Mutations in a nanobody designed against CyaY

The binder covers a stretch of β-sheet, with adjoining loops and helical segments, on the iron-sulfur cluster assembly protein CyaY from Rhodocyclales. The binder is a 117-residue nanobody, and numbering is sequential along each chain rather than following an antibody scheme. All structures and binding effects are model predictions, and experiments could show something different.

Target sequence: MEENEFNGLAEKVLAEIEAGLERSGADLDFELGAGGVLEVEFADGAKMVINRHAASREIWVAARSGGFHFRHDGSAWRDTRDGAELFAKLEALVSAQVGEPVTLR

Starting binder: QVQLQESGGGLVEAGGSLRLSCLGSGLTSSINEMGWFRQAPGKEREFVASIIFSIDLTNYADSVKGRFTISRDNAKNTVYLQMSSLKPEDTAVYYCAGNLINGGAVWGQGTQVTVSS

A model of the two together, with the target as the first chain:
Amino acid sequence: MEENEFNGLAEKVLAEIEAGLERSGADLDFELGAGGVLEVEFADGAKMVINRHAASREIWVAARSGGFHFRHDGSAWRDTRDGAELFAKLEALVSAQVGEPVTLR
Amino acid sequence: QVQLQESGGGLVEAGGSLRLSCLGSGLTSSINEMGWFRQAPGKEREFVASIIFSIDLTNYADSVKGRFTISRDNAKNTVYLQMSSLKPEDTAVYYCAGNLINGGAVWGQGTQVTVSS
Repeated sequence: MEENEFNGLAEKVLAEIEAGLERSGADLDFELGAGGVLEVEFADGAKMVINRHAASREIWVAARSGGFHFRHDGSAWRDTRDGAELFAKLEALVSAQVGEPVTLR
Repeated sequence: QVQLQESGGGLVEAGGSLRLSCLGSGLTSSINEMGWFRQAPGKEREFVASIIFSIDLTNYADSVKGRFTISRDNAKNTVYLQMSSLKPEDTAVYYCAGNLINGGAVWGQGTQVTVSS
């Protein structure tokens, strides 16, 4: 995947995640910082970080349960270990942390 | 406008240690994350470790967790990779890479690490 194509896809998905967090109404705060680092803070003070990693052409998620890496397969962002779709994984992680079902799409 | 230069590579016995350095020069304020990749002969370049500068968040490949440590010296514009418990399969050219705030990546020229059995 070309660098410009990756940057465009990554910028788009980070904006979509940010918009989804805002629409969700979940008890959390978030901020998309420079360089595509989206930091999420939950009510109990736990943090989750979603960032683009240009050198590897991946989206990375650091959560309480561990780190996850996603690569774009041409149609969706897929976890490099288990193939799970990015938003499905994020919804599971956020829902577990908040203690109730959260949707981000 | 940003240049990265690796140093500290060399020959080391299995079980030994090395510290790699990556010195940034030029417009280094444009870098928000730096890390290390490696490439063994005949293999694809693979991720080793990274650090996000704004929050000091580190990340490691499973193959190096517990053995390698990435750290940063902001005053010297330098990122380090402390490698310990080295194995022959760690033999590779090690590259420093940086994520630019506006997107894209910058790469160093690489430093050879050879671990003898």

At the start, binder Asn32 and Glu33 in CDR1 hydrogen-bond to the target's Gly35 backbone and Asn51, respectively. CDR2 rests on target Val49 and Asn51, CDR3 runs along Arg52 to Ala55, and the framework meets His53, Ala55, Trp60 and Arg81. Each design mutates the parent, meaning the best binder up to that point, and is compared with it.

Design 1. Introducing I52L and G103L leaves predicted affinity about the same. In CDR2, Leu52 lies against target Val37, whereas Ile52 lay against Asn51. In CDR3, Leu103 only grazes target Glu3, Asn7 and Arg52, as the glycine did. Binder Ala105 gains a backbone hydrogen bond to target Glu3 while Leu100 loses one to Arg52, so the changes may cancel. Neither mutation is kept.

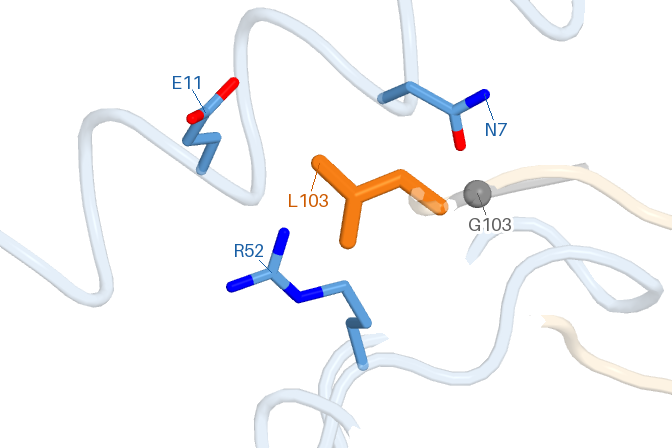
G103L near target Asn7, Glu11 and Arg52, with the old side chain gray, the new one orange and target residues blue. Each close-up shows one of several predicted models, with close polar atoms joined by dashes; the description keeps to bonds found in a majority of the models.

Design 2. With I55M and N99L, the binder is predicted to underperform the parent. It cannot be placed reliably on the target, so its contacts are unknown. In the parent, CDR2 Ile55 touches target Val49, and CDR3 Asn99 hydrogen-bonds to the backbone of Arg52 and Ala54. Leucine is similar in size to asparagine but cannot make those bonds, a plausible cause of the loss.

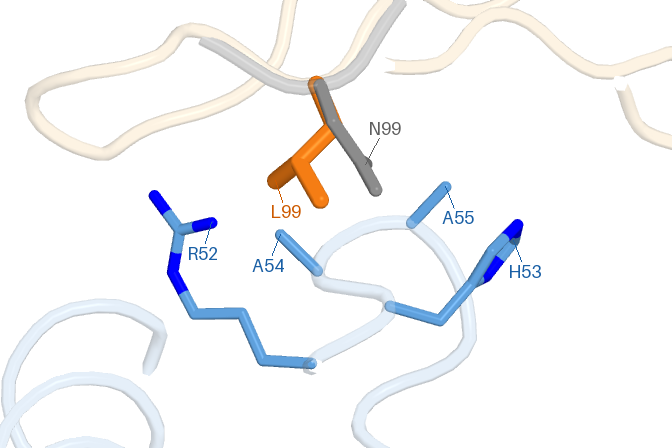
N99L overlaid on the parent's pose, beside target Arg52 to Ala55.

Design 3. The mutations are S50Y and N99V, and the predicted outcome is a decline in binding. No dependable pose emerges. Binder Ser50, in CDR2, lies at the fringe of target His53 and Trp60, where a tyrosine ring may not fit, and valine removes the polar group at position 99.

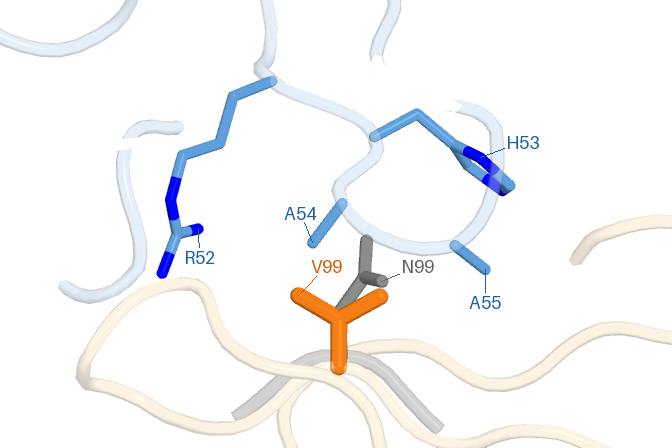
N99V overlaid on the parent's pose, with target Arg52 to Ala55.

Design 4. The binder bearing I55S and N99Y is expected to engage the target less tightly than the parent. Its position is unresolved. Serine offers target Val49 little nonpolar surface, and tyrosine's hydroxyl probably reaches too far to replace the backbone bonds of binder Asn99.

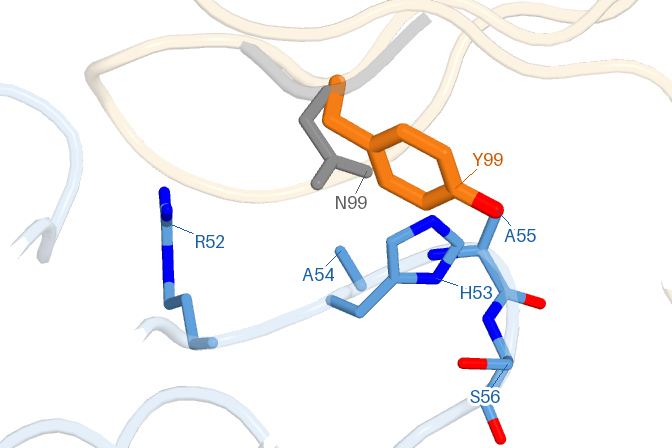
N99Y placed on the parent's pose, near target Arg52 to Ser56.

Design 5. For G103N with G104L, computed affinity goes down. Both CDR3 glycines skim target Glu3, Asn7 and Arg52, and Gly104 also skims Ala54. The mutant has no reliable pose. Glycine permits backbone turns that other residues disfavor, so replacing both may distort the loop.

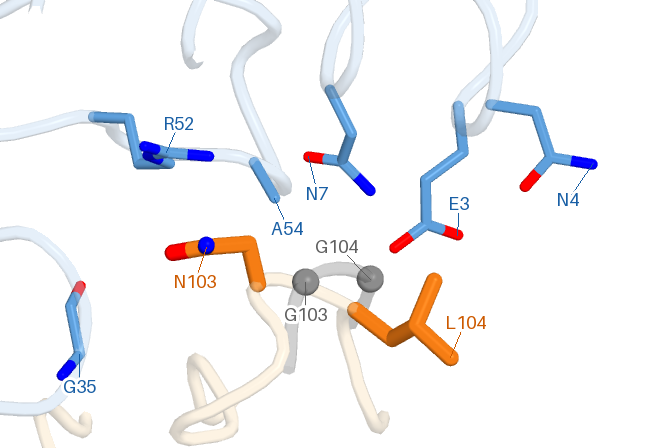
G103N and G104L with target Glu3, Asn4, Asn7, Gly35, Arg52 and Ala54.

Design 6. Introducing G103Y and G104R lowers predicted affinity. The same lightly contacting glycines now give way to large side chains, and the binding mode is again uncertain. Arginine might suit target Glu3, but it also brings positive charge toward Arg52, and the loop may not accommodate both substitutions.

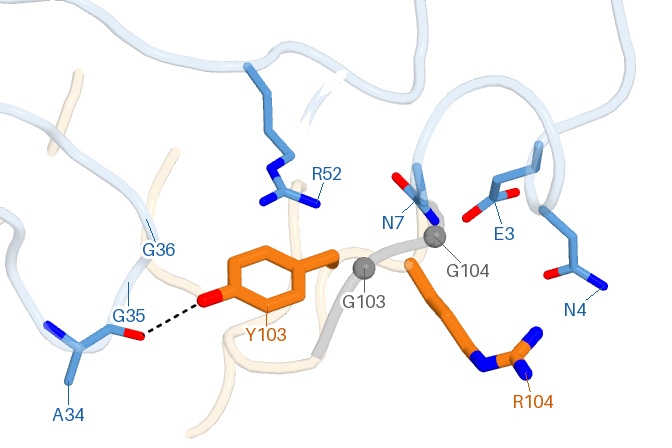
G103Y and G104R near target Glu3, Asn7, Gly35 and Arg52.

Design 7. Assessed with N99W and I101D, the binder underperforms the parent in the prediction. No trustworthy complex results. Tryptophan is probably too bulky for the place held by binder Asn99. CDR3 Ile101 bonds to target Arg52 through its backbone, which aspartate could also do, but the mutation exchanges a nonpolar side chain for a charge.

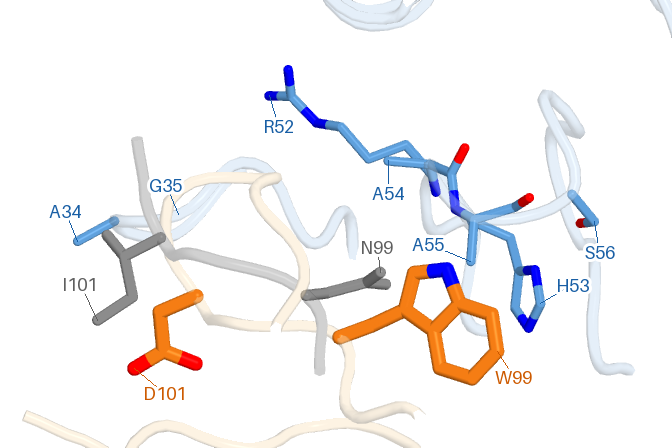
N99W and I101D beside target Ala34, Gly35 and Arg52 to Ser56.

Design 8. The binder receives E33P and G104Y, and the computed outcome is essentially no change. Pro33 gives up the hydrogen bond to target Asn51 and only brushes the surface. Tyr104 reaches much further than glycine, lying against target Glu3, Asn4 and Asn7 and hydrogen-bonding to Asn4. Binder Ser54 and Ala105 gain bonds to target Glu39 and Glu3, while Leu100 loses its bond to Arg52. Position 104 can thus hold a large residue, although gains and losses appear to balance. The parent is retained.

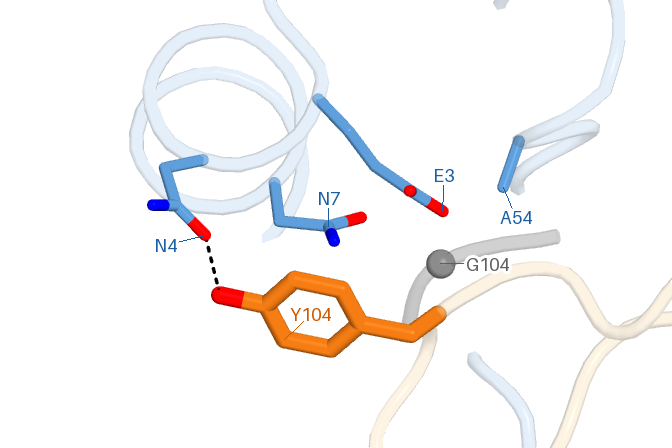
G104Y with target Glu3, Asn4, Asn7 and Ala54.

Design 9. The binder bearing A97D and N99H is predicted to bind less tightly than the parent. Its contacts cannot be assigned. Binder Ala97, at the base of CDR3, just reaches target Ala55, and a charge there may be poorly solvated. Histidine is polar, but its ring may not reproduce the bonding geometry of Asn99.

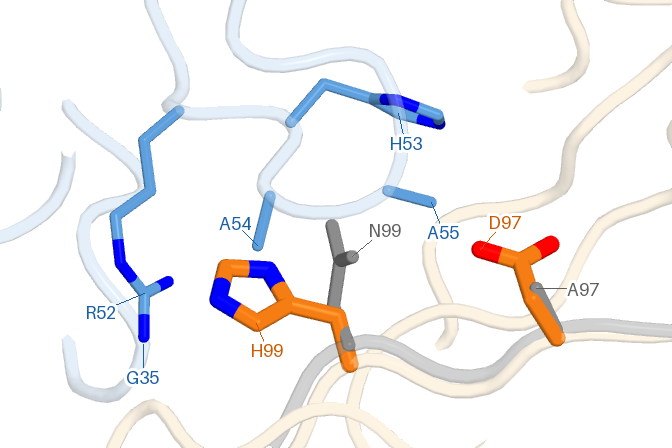
N99H and A97D overlaid on the parent's pose, near target Gly35 and Arg52 to Ala55.

Design 10. For I52T with G103E, the affinity prediction falls. The model finds no convincing pose. Threonine is smaller and more polar than the isoleucine that rested on target Asn51, and binder Glu103 could be repelled by target Glu3. Either might be responsible.

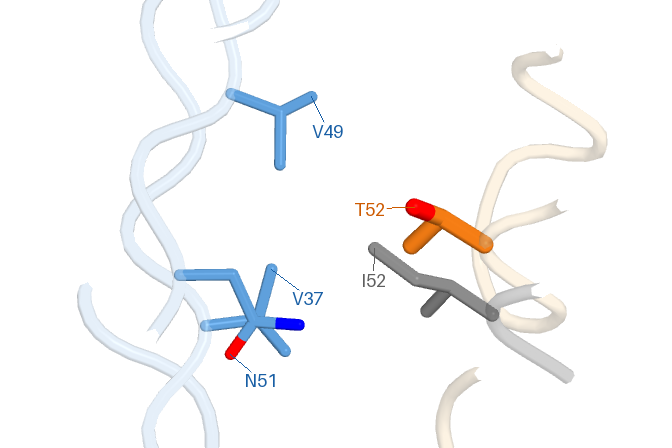
I52T with target Val37, Val49 and Asn51.

Design 11. Introducing I101D and G104W reduces predicted affinity. The binder has no well-defined placement, so the fate of the bond from residue 101 to target Arg52 is unknown. Since tyrosine was accommodated at 104 and I101D also appeared in design 7, suspicion falls on Asp101, though it is never tested alone.

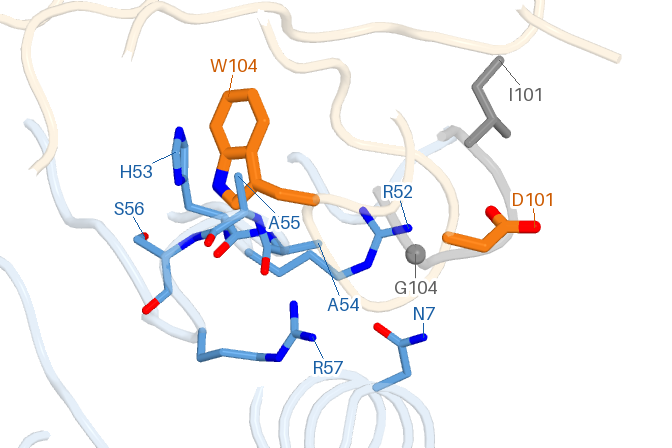
G104W and I101D laid onto the parent's pose, with target Asn7 and Arg52 to Arg57.

Design 12. Carrying N99L and G103R, the binder is expected to underperform the parent. The pose is once more unreliable. Leu99 cannot hydrogen-bond through its side chain, and Arg103 puts a positive charge where glycine grazed target Arg52. Six designs replacing Asn99 have now declined, each with a different partner mutation, which points to this position as sensitive.

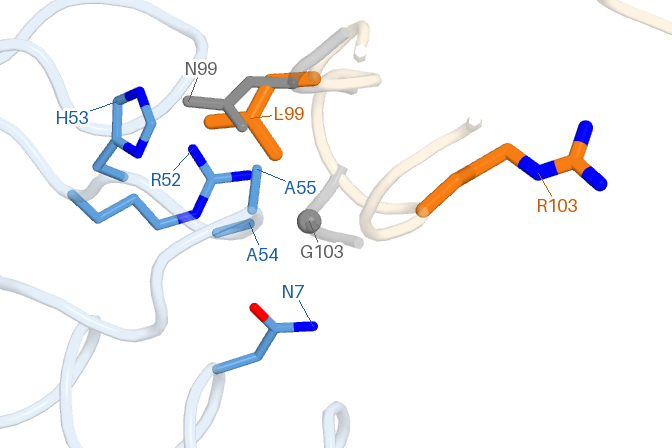
N99L and G103R laid onto the parent's pose, with target Asn7 and Arg52 to Ala55.

Design 13. The mutations are I52L and N99D, and the predicted outcome is a large improvement. Asn99 bonded to the backbone of target Arg52 and Ala54; Asp99 bonds to that of Ala54 and Ala55 and nestles against His53 and Ala54. These alanines begin a short helical segment, whose exposed backbone NH groups should suit a compact carboxylate. Leu52 moves from target Asn51 to Val37, and binder Ala105 gains a bond to Glu3 as Leu100 loses one to Arg52. Those three shifts also occurred in design 1 without benefit, suggesting that Asp99 matters most, though it is not isolated. Both mutations are carried forward.

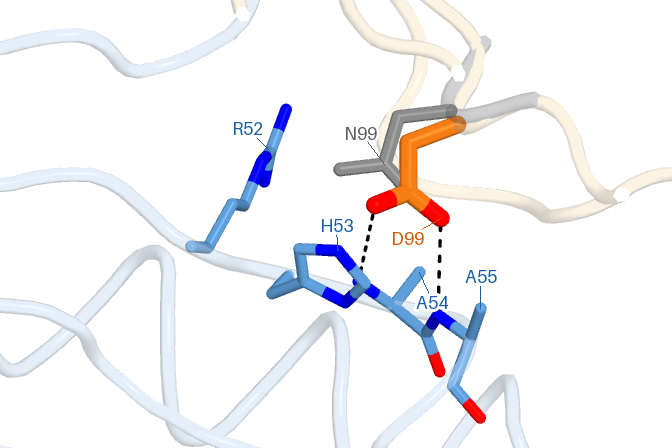
N99D with target Arg52, His53, Ala54 and Ala55.

Design 14. The binder bearing D99S and A105S engages the target less tightly than the new parent, according to the model. Ser99 keeps only the bond to the target Ala55 backbone. Ser105 retains the backbone bond to Glu3 but loses alanine's close fit against Ala54 and Ala55. Binder Glu33 also switches its hydrogen bond from target Asn51 to His53. Both serines seem to loosen the hold on the helical segment, and neither is kept.

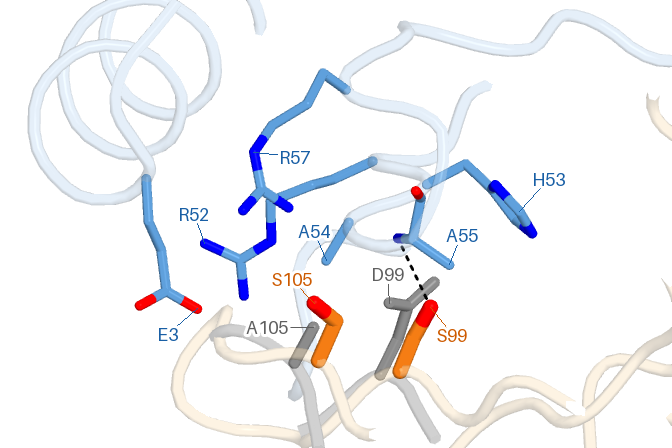
D99S and A105S near target Glu3, Arg52 to Ala55 and Arg57.

Design 15. For I55V with N102S, predicted affinity goes up. Val55 preserves isoleucine's contact with target Val49 and adds Glu39, while binder Leu52 now touches Asn51 as well. In CDR3, Asn102 grazed target Asn7 and Arg52, and Ser102 grazes only Arg52. The shorter valine may let CDR2 settle closer to the sheet, but the two contributions cannot be separated. This design becomes the parent.

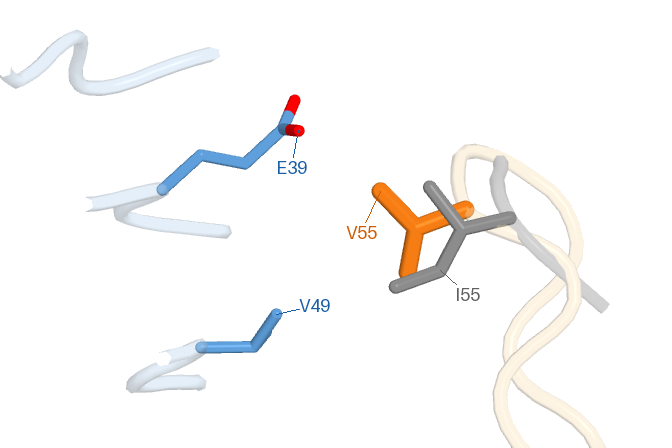
I55V with target Glu39 and Val49.

Design 16. Introducing S50K and L100D sharply lowers predicted affinity. In the parent, Ser50 sits against target Trp60, and Leu100 again has a backbone bond to Arg52. The mutant yields no credible pose. A long, charged lysine probably fits poorly beside Trp60, and aspartate may unsettle CDR3 by replacing a nonpolar side chain.

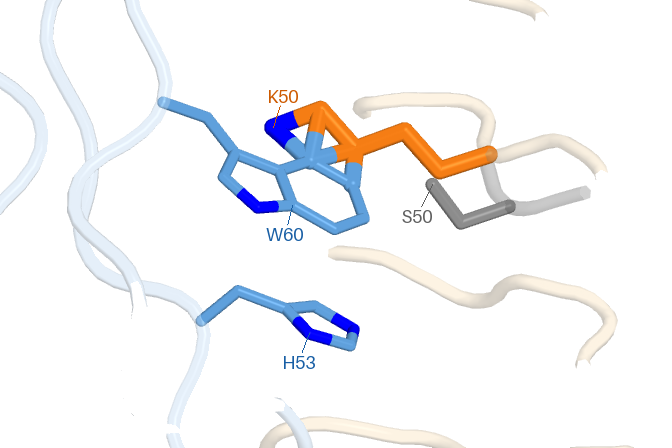
S50K with target His53 and Trp60.

Design 17. Assessed with T28V and L100Y, the binder is predicted to fall short of the parent. CDR1 position 28 makes no persistent target contact with either side chain. Tyr100 loses leucine's backbone bond to target Arg52, and binder Asp99 comes away from His53. The side chain at 100 may therefore help position the neighboring backbone.

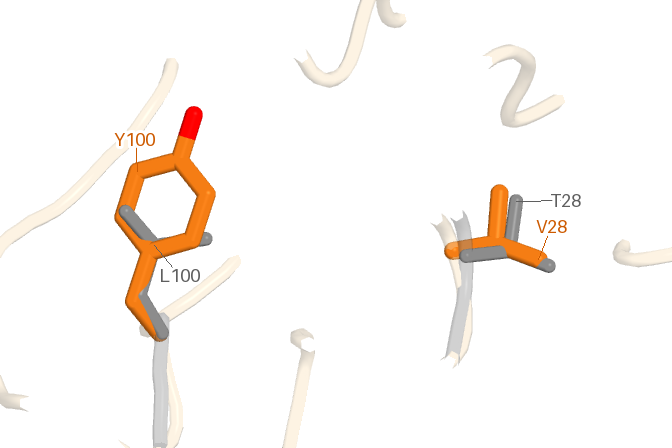
L100Y and T28V, with no target residue close enough to be drawn.

Design 18. The mutations are L57I and A105L, and the predicted outcome is a steep decline. In CDR2, Ile57 keeps leucine's contact with target Val49 but loses Ala62. Leu105 touches Glu3 and Ala55 and bonds to Glu3 through its backbone, but gives up Ala54. Binder Asp99 loses its close fit with His53 and Ala54, and Glu33 its bond to Asn51. New hydrogen bonds (binder Asn59 to target His69, Gly103 to Asn7) and a salt bridge from Asp99 to Arg52 do not compensate. The larger Leu105 may lever CDR3 out of place, and the parent stands.

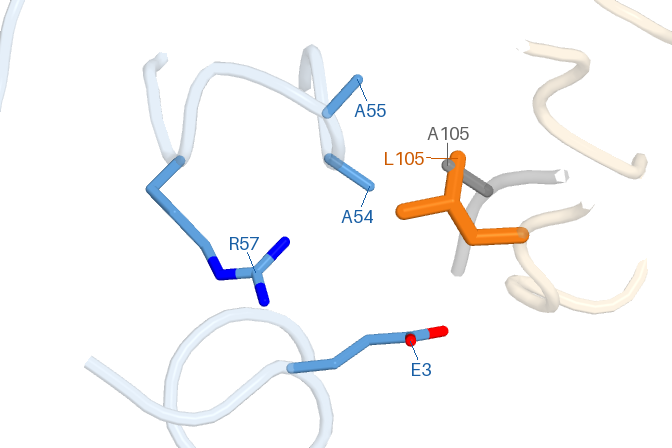
A105L with target Glu3, Ala54, Ala55 and Arg57.

The best binder overall is design 15, carrying I52L, I55V, N99D and N102S. Its interface is modelled with confidence, and it is predicted to bind far better than the starting nanobody.

Final binder: QVQLQESGGGLVEAGGSLRLSCLGSGLTSSINEMGWFRQAPGKEREFVASILFSVDLTNYADSVKGRFTISRDNAKNTVYLQMSSLKPEDTAVYYCAGDLISGGAVWGQGTQVTVSS

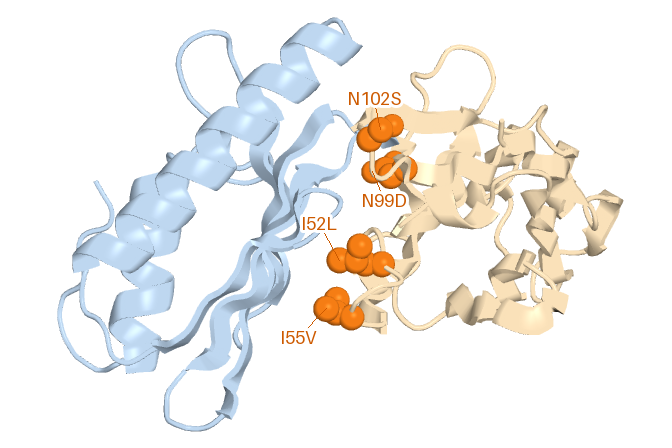
The final complex, with the target pale blue, the binder pale orange and side chains that differ from the start as orange spheres.

The predictions favor a binder anchored on target Arg52 to Ala55. Binder position 99 calls for a short polar side chain that bonds to the target backbone, preferably aspartate, with a small alanine at 105. Leu100 and Ile101 hold Arg52 through their backbones, and Ile101 also covers Ala34 and Gly35. On the sheet, aliphatic residues at binder positions 52, 55 and 57 suit target Val37, Val49 and Ala62, while a small Ser50 fits against Trp60. Binder Phe37, Phe47 and Trp107 supply aromatic contacts around target His53, Ala55 and Trp60. Binder Asn32, Glu33 and Asp62 add polar links to Gly35, Asn51 and Arg81, although Lys65 leaves a like charge near that arginine.

Because mutations came in pairs, the cautions are inferences. The predictions disfavor nonpolar or ring-bearing residues at binder position 99, long or bulky ones at 50, serine or leucine at 105, aspartate at 100 or 101, tyrosine at 100, and replacing both glycines at 103 and 104. Extra contacts at the rim appear to be worth less than a close fit at the center.